Interviewer: The target is an ester cyclase from the Terrabacteria group.

Target sequence: MAGNESRNKETVRRFYEEVANQGRLELIDEMAVPDHVEHNPFPQQSQGAEGLKQRVTMVRAAFNPRFTIEHLIAEGDQVAVMWSNRGTHVGDWFGFAPTGKEINTHGVDIHLLRDGRLAEHWDVVDLLDFLTKVGVLPTPPATARSQR

Starting minibinder: MRMSQKELLEEYGLDVSDVVKTEKFKEFFPDVYYDDFDNVSDEDVEDFYEKADQLPEIALYALVAAALQ

Backbone model:
Amino acid sequence: MAGNESRNKETVRRFYEEVANQGRLELIDEMAVPDHVEHNPFPQQSQGAEGLKQRVTMVRAAFNPRFTIEHLIAEGDQVAVMWSNRGTHVGDWFGFAPTGKEINTHGVDIHLLRDGRLAEHWDVVDLLDFLTKVGVLPTPPATARSQR
Amino acid sequence: MRMSQKELLEEYGLDVSDVVKTEKFKEFFPDVYYDDFDNVSDEDVEDFYEKADQLPEIALYALVAAALQ
Repeated sequence: MAGNESRNKETVRRFYEEVANQGRLELIDEMAVPDHVEHNPFPQQSQGAEGLKQRVTMVRAAFNPRFTIEHLIAEGDQVAVMWSNRGTHVGDWFGFAPTGKEINTHGVDIHLLRDGRLAEHWDVVDLLDFLTKVGVLPTPPATARSQR
Repeated sequence: MRMSQKELLEEYGLDVSDVVKTEKFKEFFPDVYYDDFDNVSDEDVEDFYEKADQLPEIALYALVAAALQ
């Protein structure tokens, strides 16, 4: 059990470092199950490992990302990742034209693994924070902001 | 976890008429027509929110951005 968690953490760590950061999408074929399930798909993202490749491609095209794993916690077959992404808004992001601004976004991903391979994915990203920092939306009125 | 379109419009002080008049709304819903886009009926407001709830979250923000222009 402890060995599974350590192996699962290593698979997830490699996903961010080698796939997301370096663009080695071919590694997804060995790191993920073919029937990978995305619970928070981007517009027009397919399911499966091919969908995961699409997702990474979209993120890389929009942001030229540099993900850093801030916290990595495993329990059973699940791994939670708290990450930051220091990239640059260099490409279209679902209709938001590139601003050229540096980004510093944060989020949490949960991966379920099956036999050491990525099987399912969930995420939470503070989209409002990102969109306001790159200047494509104004900050909401102060009363809403102060209650966070 | 996901904010609804209604919650986002409330955060920005917008109503449905601000959104349905935008080009972004026409892009996302090219086959949707309401009787009065300036004074959206209660029935059409409900229909709009039902349709918006089917969009990915980023699209909800895109509608807000368009309405603020």

Designer: All structures and binding effects here are computed predictions, not experimental measurements.

Interviewer: The first trial is A62→F, in the binder's fifth helix. What happens?

Designer: A62 has no reliable contacts, since the starting design cannot be placed confidently on the target. The edit ranks better, making this the working design. F62 rests against the target's P43, W93, F94 and F96, so a large ring probably anchors the binder in an aromatic patch beyond alanine's reach.

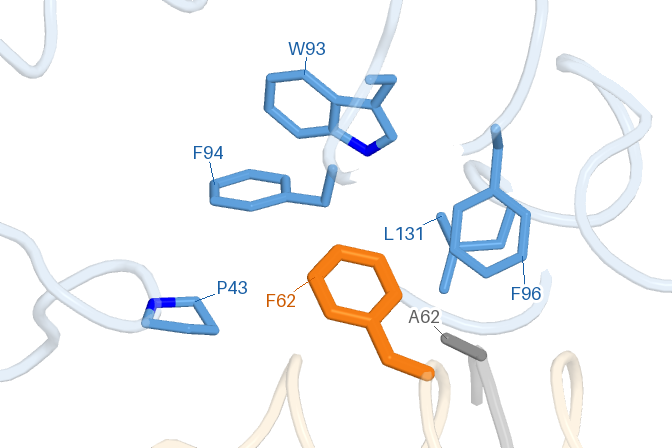
A62→F beside target P43, W93, F94, F96 and L131, with the old side chain gray, the new one orange and target residues blue. These views use one predicted model apiece and draw its polar contacts as dashes; some don't hold up in repeat predictions, and the text doesn't count them.

Interviewer: What about Q54→K, in helix 4?

Designer: Q54 has no lasting contact with the target. The variant scores below the working design and is dropped. Lysine makes no lasting contact either, so the contacts don't explain it.

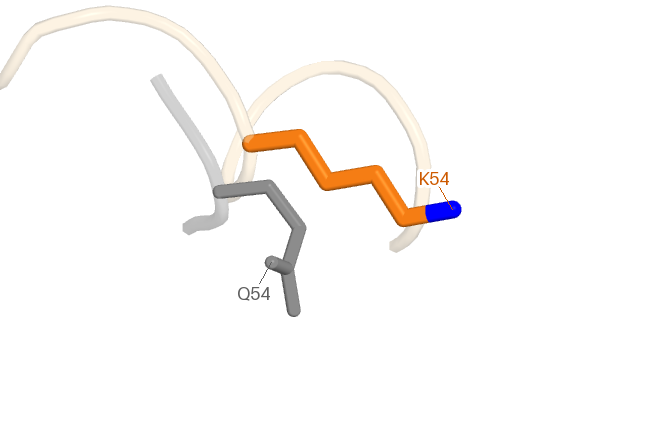
Q54→K, with no target residue near enough to draw.

Interviewer: And A65→F, in helix 5?

Designer: A65 nestles against the target's F96, V136 and L137. Phenylalanine is predicted to diminish binding sharply, and no reliable pose remains. The space probably suits a methyl group and cannot hold a ring.

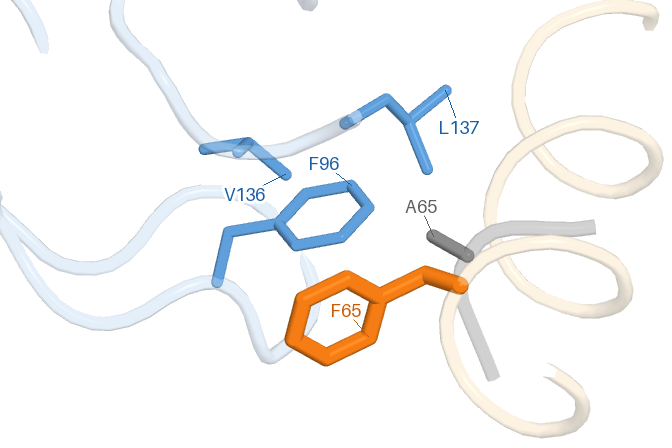
A65→F with target F96, V136 and L137.

Interviewer: How does V20→P/K51→V fare?

Designer: These residues, in helices 2 and 4, make no consistent target contact. The pair ranks far worse, and the binder's placement becomes uncertain. Proline may disrupt its helix, but either edit could be responsible.

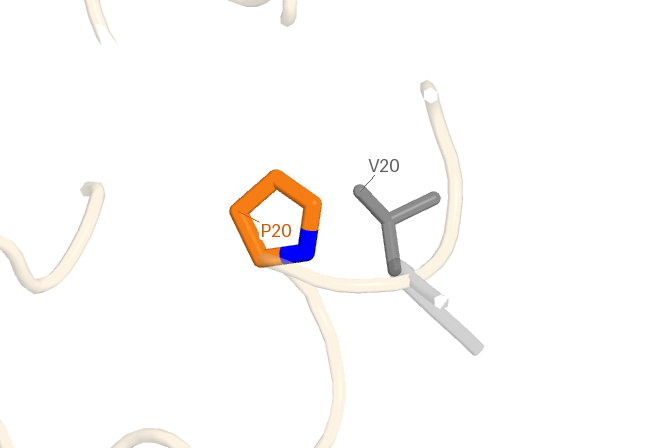
V20→P, with no target residue within drawing range.

Interviewer: What does E57→F do?

Designer: E57, in helix 5, leans on the target's L127. This variant comes out far behind in the prediction, with no dependable pose. A ring beside a leucine sounds compatible, but the position may need a flexible or polar side chain.

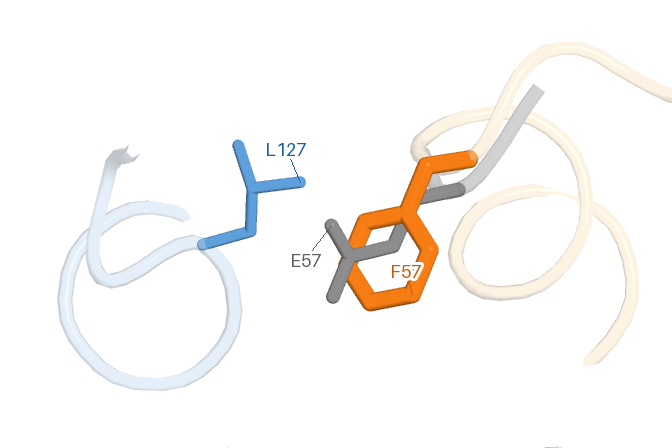
E57→F next to target L127.

Interviewer: Next is E11→L/L63→M.

Designer: E11, in helix 1, forms a salt bridge with the target's R148, while L63, in helix 5, has no stable contact. The pair is predicted to boost binding greatly, and both edits join the working design. L11 lies against the target's L128, P140 and A144, and M63 stays off the interface. Nonpolar packing may be worth more than a salt bridge at the target's chain end, though this trial doesn't separate the edits.

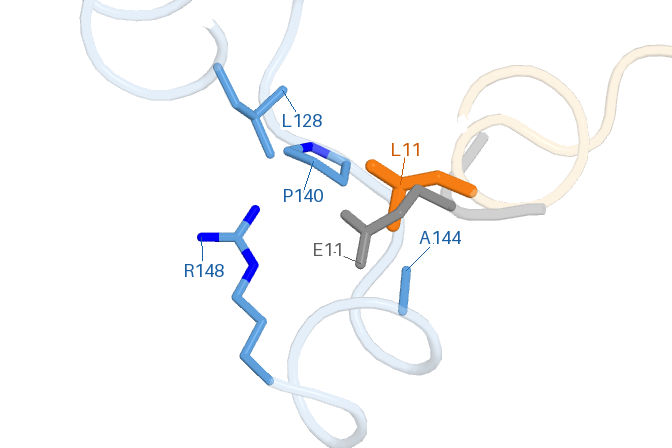
E11→L with target L128, P140, A144 and R148.

Interviewer: What comes of F62→V/Q69→M?

Designer: F62 sits on the target's P43, W93, F94 and F96, and Q69, at the binder's tip, also touches F96. The result scores far below the working design. V62 reaches only F96 and M69 loses its contact, although binder I58 picks up target F94. Losing the ring is a plausible cause, but the edit at 69 may contribute.

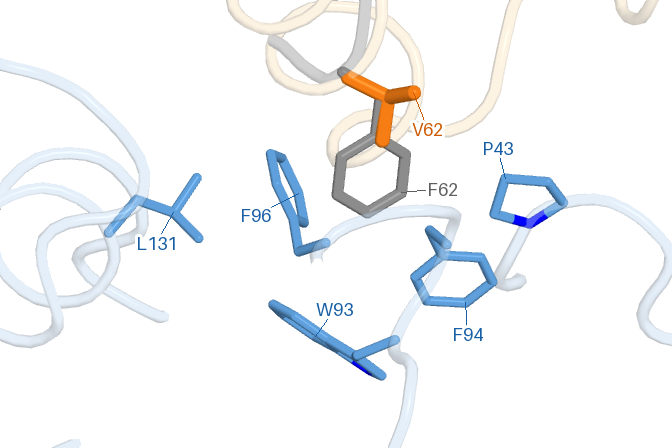
F62→V with target P43, W93, F94, F96 and L131.

Interviewer: And Y12→M/Y61→V?

Designer: Y12, in helix 1, lies along the target's L128, L137, P138 and P140, and hydrogen-bonds to the P138 backbone. Y61, in helix 5, covers target L127, L128, L131 and L137. This variant is far less likely to bind, by the model, and has no trustworthy pose. Removing both rings presumably costs broad packing as well as that hydrogen bond.

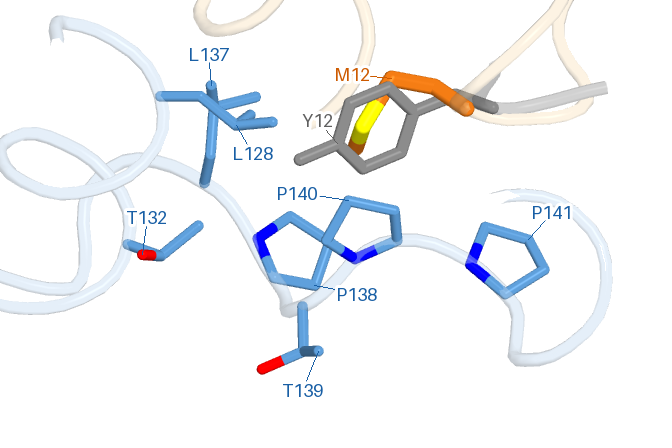
Y12→M, overlaid on the earlier design's pose, with target L128, T132, L137 and P138 through P141.

Interviewer: What about L11→A by itself?

Designer: L11 fits against the target's L128, P140 and A144. Alanine ranks far worse. It only grazes target P140, P141, A144 and R145, and no longer reaches L128. With M63 still present, this suggests that leucine's reach matters in its own right.

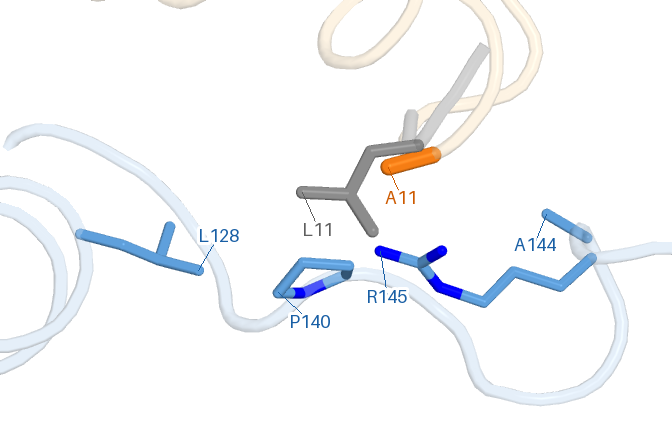
L11→A with target L128, P140, A144 and R145.

Interviewer: Then L11→I/P56→L?

Designer: L11 has those same partners, and P56, in the loop before helix 5, touches the target's P43. The pair falls far behind in the prediction and cannot be placed reliably. Isoleucine branches closer to the backbone and may fit poorly, or the loop may need proline's rigidity.

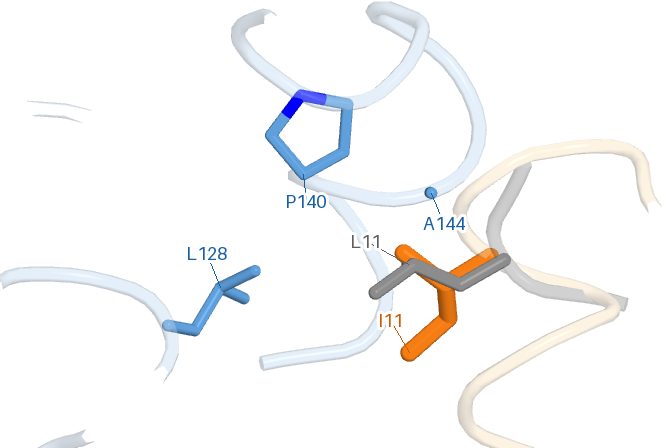
L11→I, overlaid on the earlier design's pose, with target L128, P140 and A144.

Interviewer: How does K24→Y/V64→Y do?

Designer: K24, in helix 3, hydrogen-bonds to the backbone of target F94 and rests on F96. V64, in helix 5, touches target L137. Together the edits are predicted to diminish binding severely, leaving no credible pose. The bulky rings may crowd the interface, and lysine's hydrogen bond may be missed, but their shares are unknown.

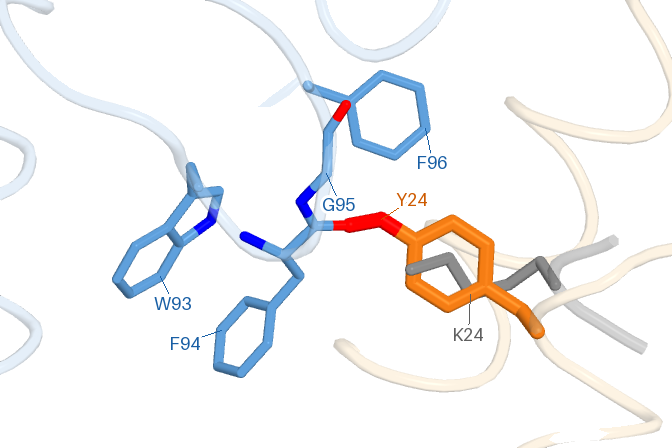
K24→Y with target W93, F94, G95 and F96.

Interviewer: What happens with L11→V/E27→Y?

Designer: L11 meets the target's L128, P140 and A144, and E27, in helix 3, hydrogen-bonds to target Q44. The variant scores far below the working design. Y27 still bonds to Q44 and also presses against it, but V11 keeps only P140, and binder Q69 leaves target F96. A shorter residue at 11 is the likelier cause, given the alanine result, though it isn't isolated.

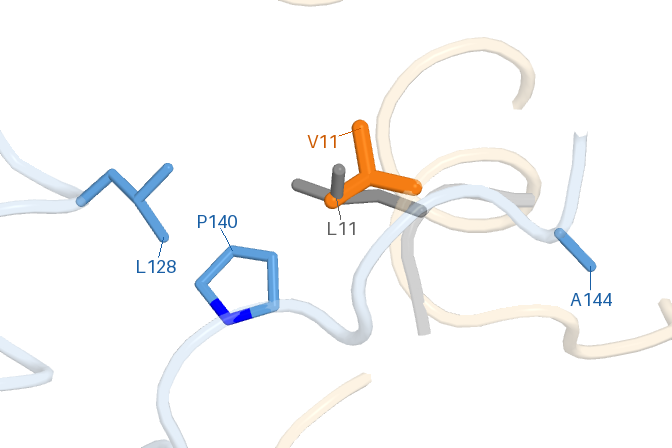
L11→V with target L128, P140 and A144.

Interviewer: And F28→L, also in helix 3?

Designer: F28 lies against the target's P43. With leucine the design is less likely to bind, by the model. L28 makes no lasting contact, suggesting that the ring's length and flat face help it meet the proline.

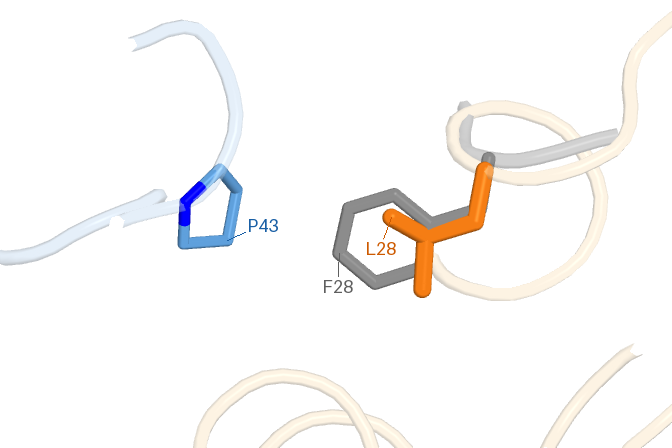
F28→L beside target P43.

Interviewer: Next comes L11→N/A65→G.

Designer: L11 contacts the target's L128, P140 and A144, and A65 its F96, V136 and L137. The pair ranks far worse, and the pose becomes unreliable. Asparagine brings a polar group to a greasy site, while glycine removes a methyl and tends to loosen helices. Either could account for it.

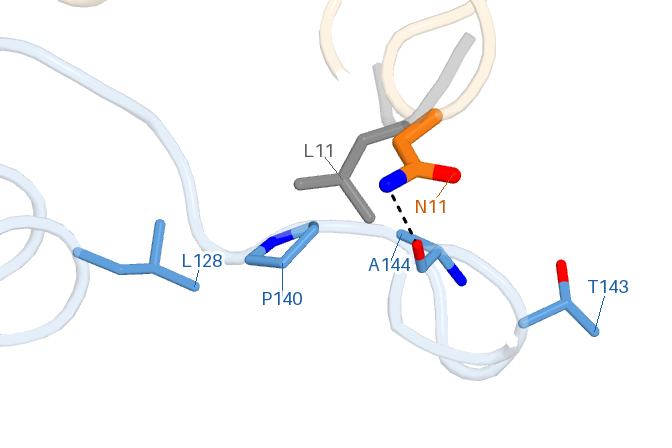
L11→N with target L128, P140, T143 and A144.

Interviewer: What about A65→I?

Designer: A65 is tucked against target F96, V136 and L137. Isoleucine comes out behind in the prediction, though less so than phenylalanine. It keeps those partners, but binder V64 loses target L137 and binder Q69 loses F96. The extra bulk probably props the helix away from the surface.

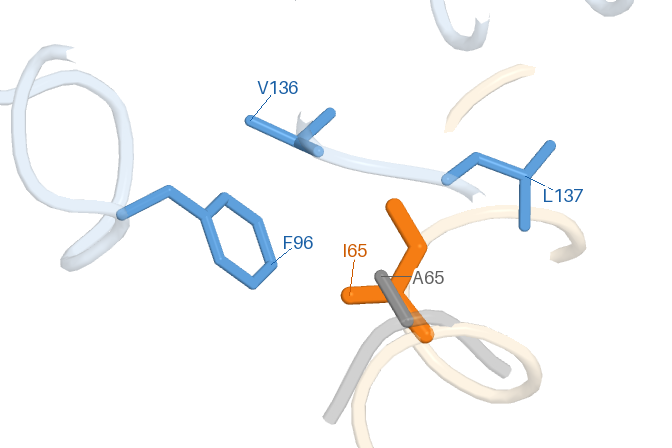
A65→I with target F96, V136 and L137.

Interviewer: And P56→N?

Designer: P56 sits on the target's P43. The edit scores below the working design, despite new contacts. N56 touches target N40 and F42 and hydrogen-bonds to D123 and the backbones of N40 and P41. Binder F28 gains target F94, and binder L55 and A59 gain P43. However, binder I58 and F62 lose P43, and Q69 loses F96. The interface seems to shift, giving up packing that the hydrogen bonds don't repay.

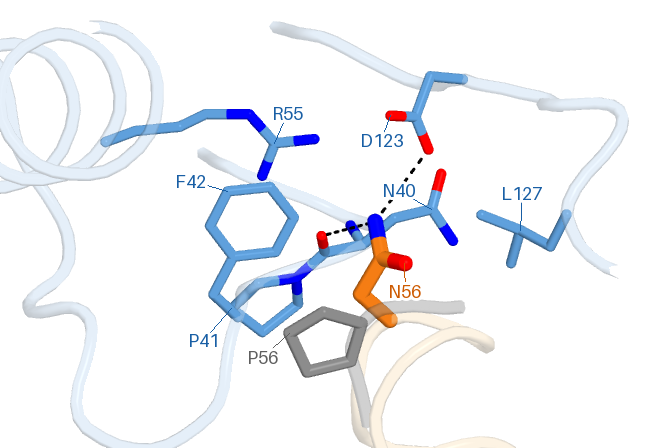
P56→N, with the old binder overlaid on the new pose, near target N40, P41, F42, R55, D123 and L127.

Interviewer: What does Y61→S do?

Designer: Y61 spans the target's L127, L128, L131 and L137. Serine is predicted to diminish binding greatly, and no convincing pose survives. With Y12 intact this time, the result points to a need for a large side chain over those leucines, which a hydroxyl alone cannot meet.

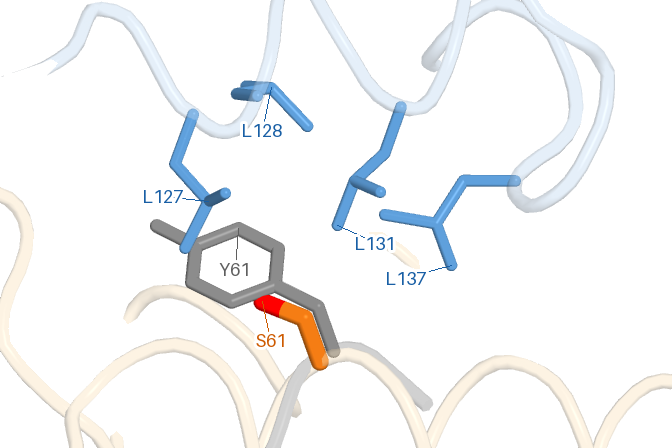
Y61→S with target L127, L128, L131 and L137.

Interviewer: How about Y33→T/I58→L?

Designer: Y33, in a loop, has no regular target contact, while I58, in helix 5, touches the target's F42, P43 and L127. The pair ranks better and enters the working design. T33 stays clear of the target, and L58 keeps isoleucine's partners while adding L131. Leucine's shape may fill the site better, although neither edit is tested alone.

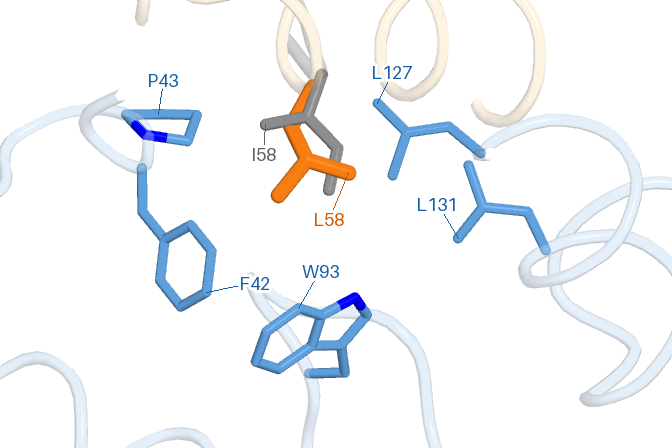
I58→L with target F42, P43, W93, L127 and L131.

Interviewer: Which design is best overall?

Designer: The one carrying E11→L/Y33→T/I58→L/A62→F/L63→M. It ranks far better than the start, and its predicted interface is confident.

Final sequence: MRMSQKELLELYGLDVSDVVKTEKFKEFFPDVTYDDFDNVSDEDVEDFYEKADQLPELALYFMVAAALQ

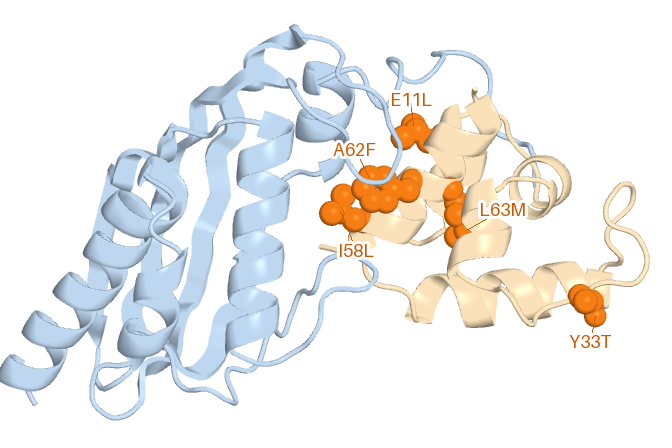
The final complex, with the target pale blue, the binder pale orange and side chains that differ from the start as orange spheres.

Interviewer: So what does this target want from a binder?

Designer: The predictions favor a closely fitted, mostly nonpolar face centered on helix 5. Phenylalanine at 62 meets the target's P43, W93, F94 and F96, tyrosine at 61 covers its leucines, and leucine at 58 bridges its F42 and P43 to L127 and L131. Position 65 does best as a small alanine. From helix 1, leucine at 11 reaches target L128 and P140, and Y12 adds packing and a hydrogen bond to the P138 backbone.

Around that core, the predictions favor keeping binder F28 and P56 against target P43, and E57 beside L127. Binder K24 and E27 supply hydrogen bonds and V64 touches target L137, though none of these is tested alone. They disfavor shrinking 11, 28 or 61, adding bulk at 65, placing phenylalanine at 57, and trading nonpolar packing for extra hydrogen bonds near 56.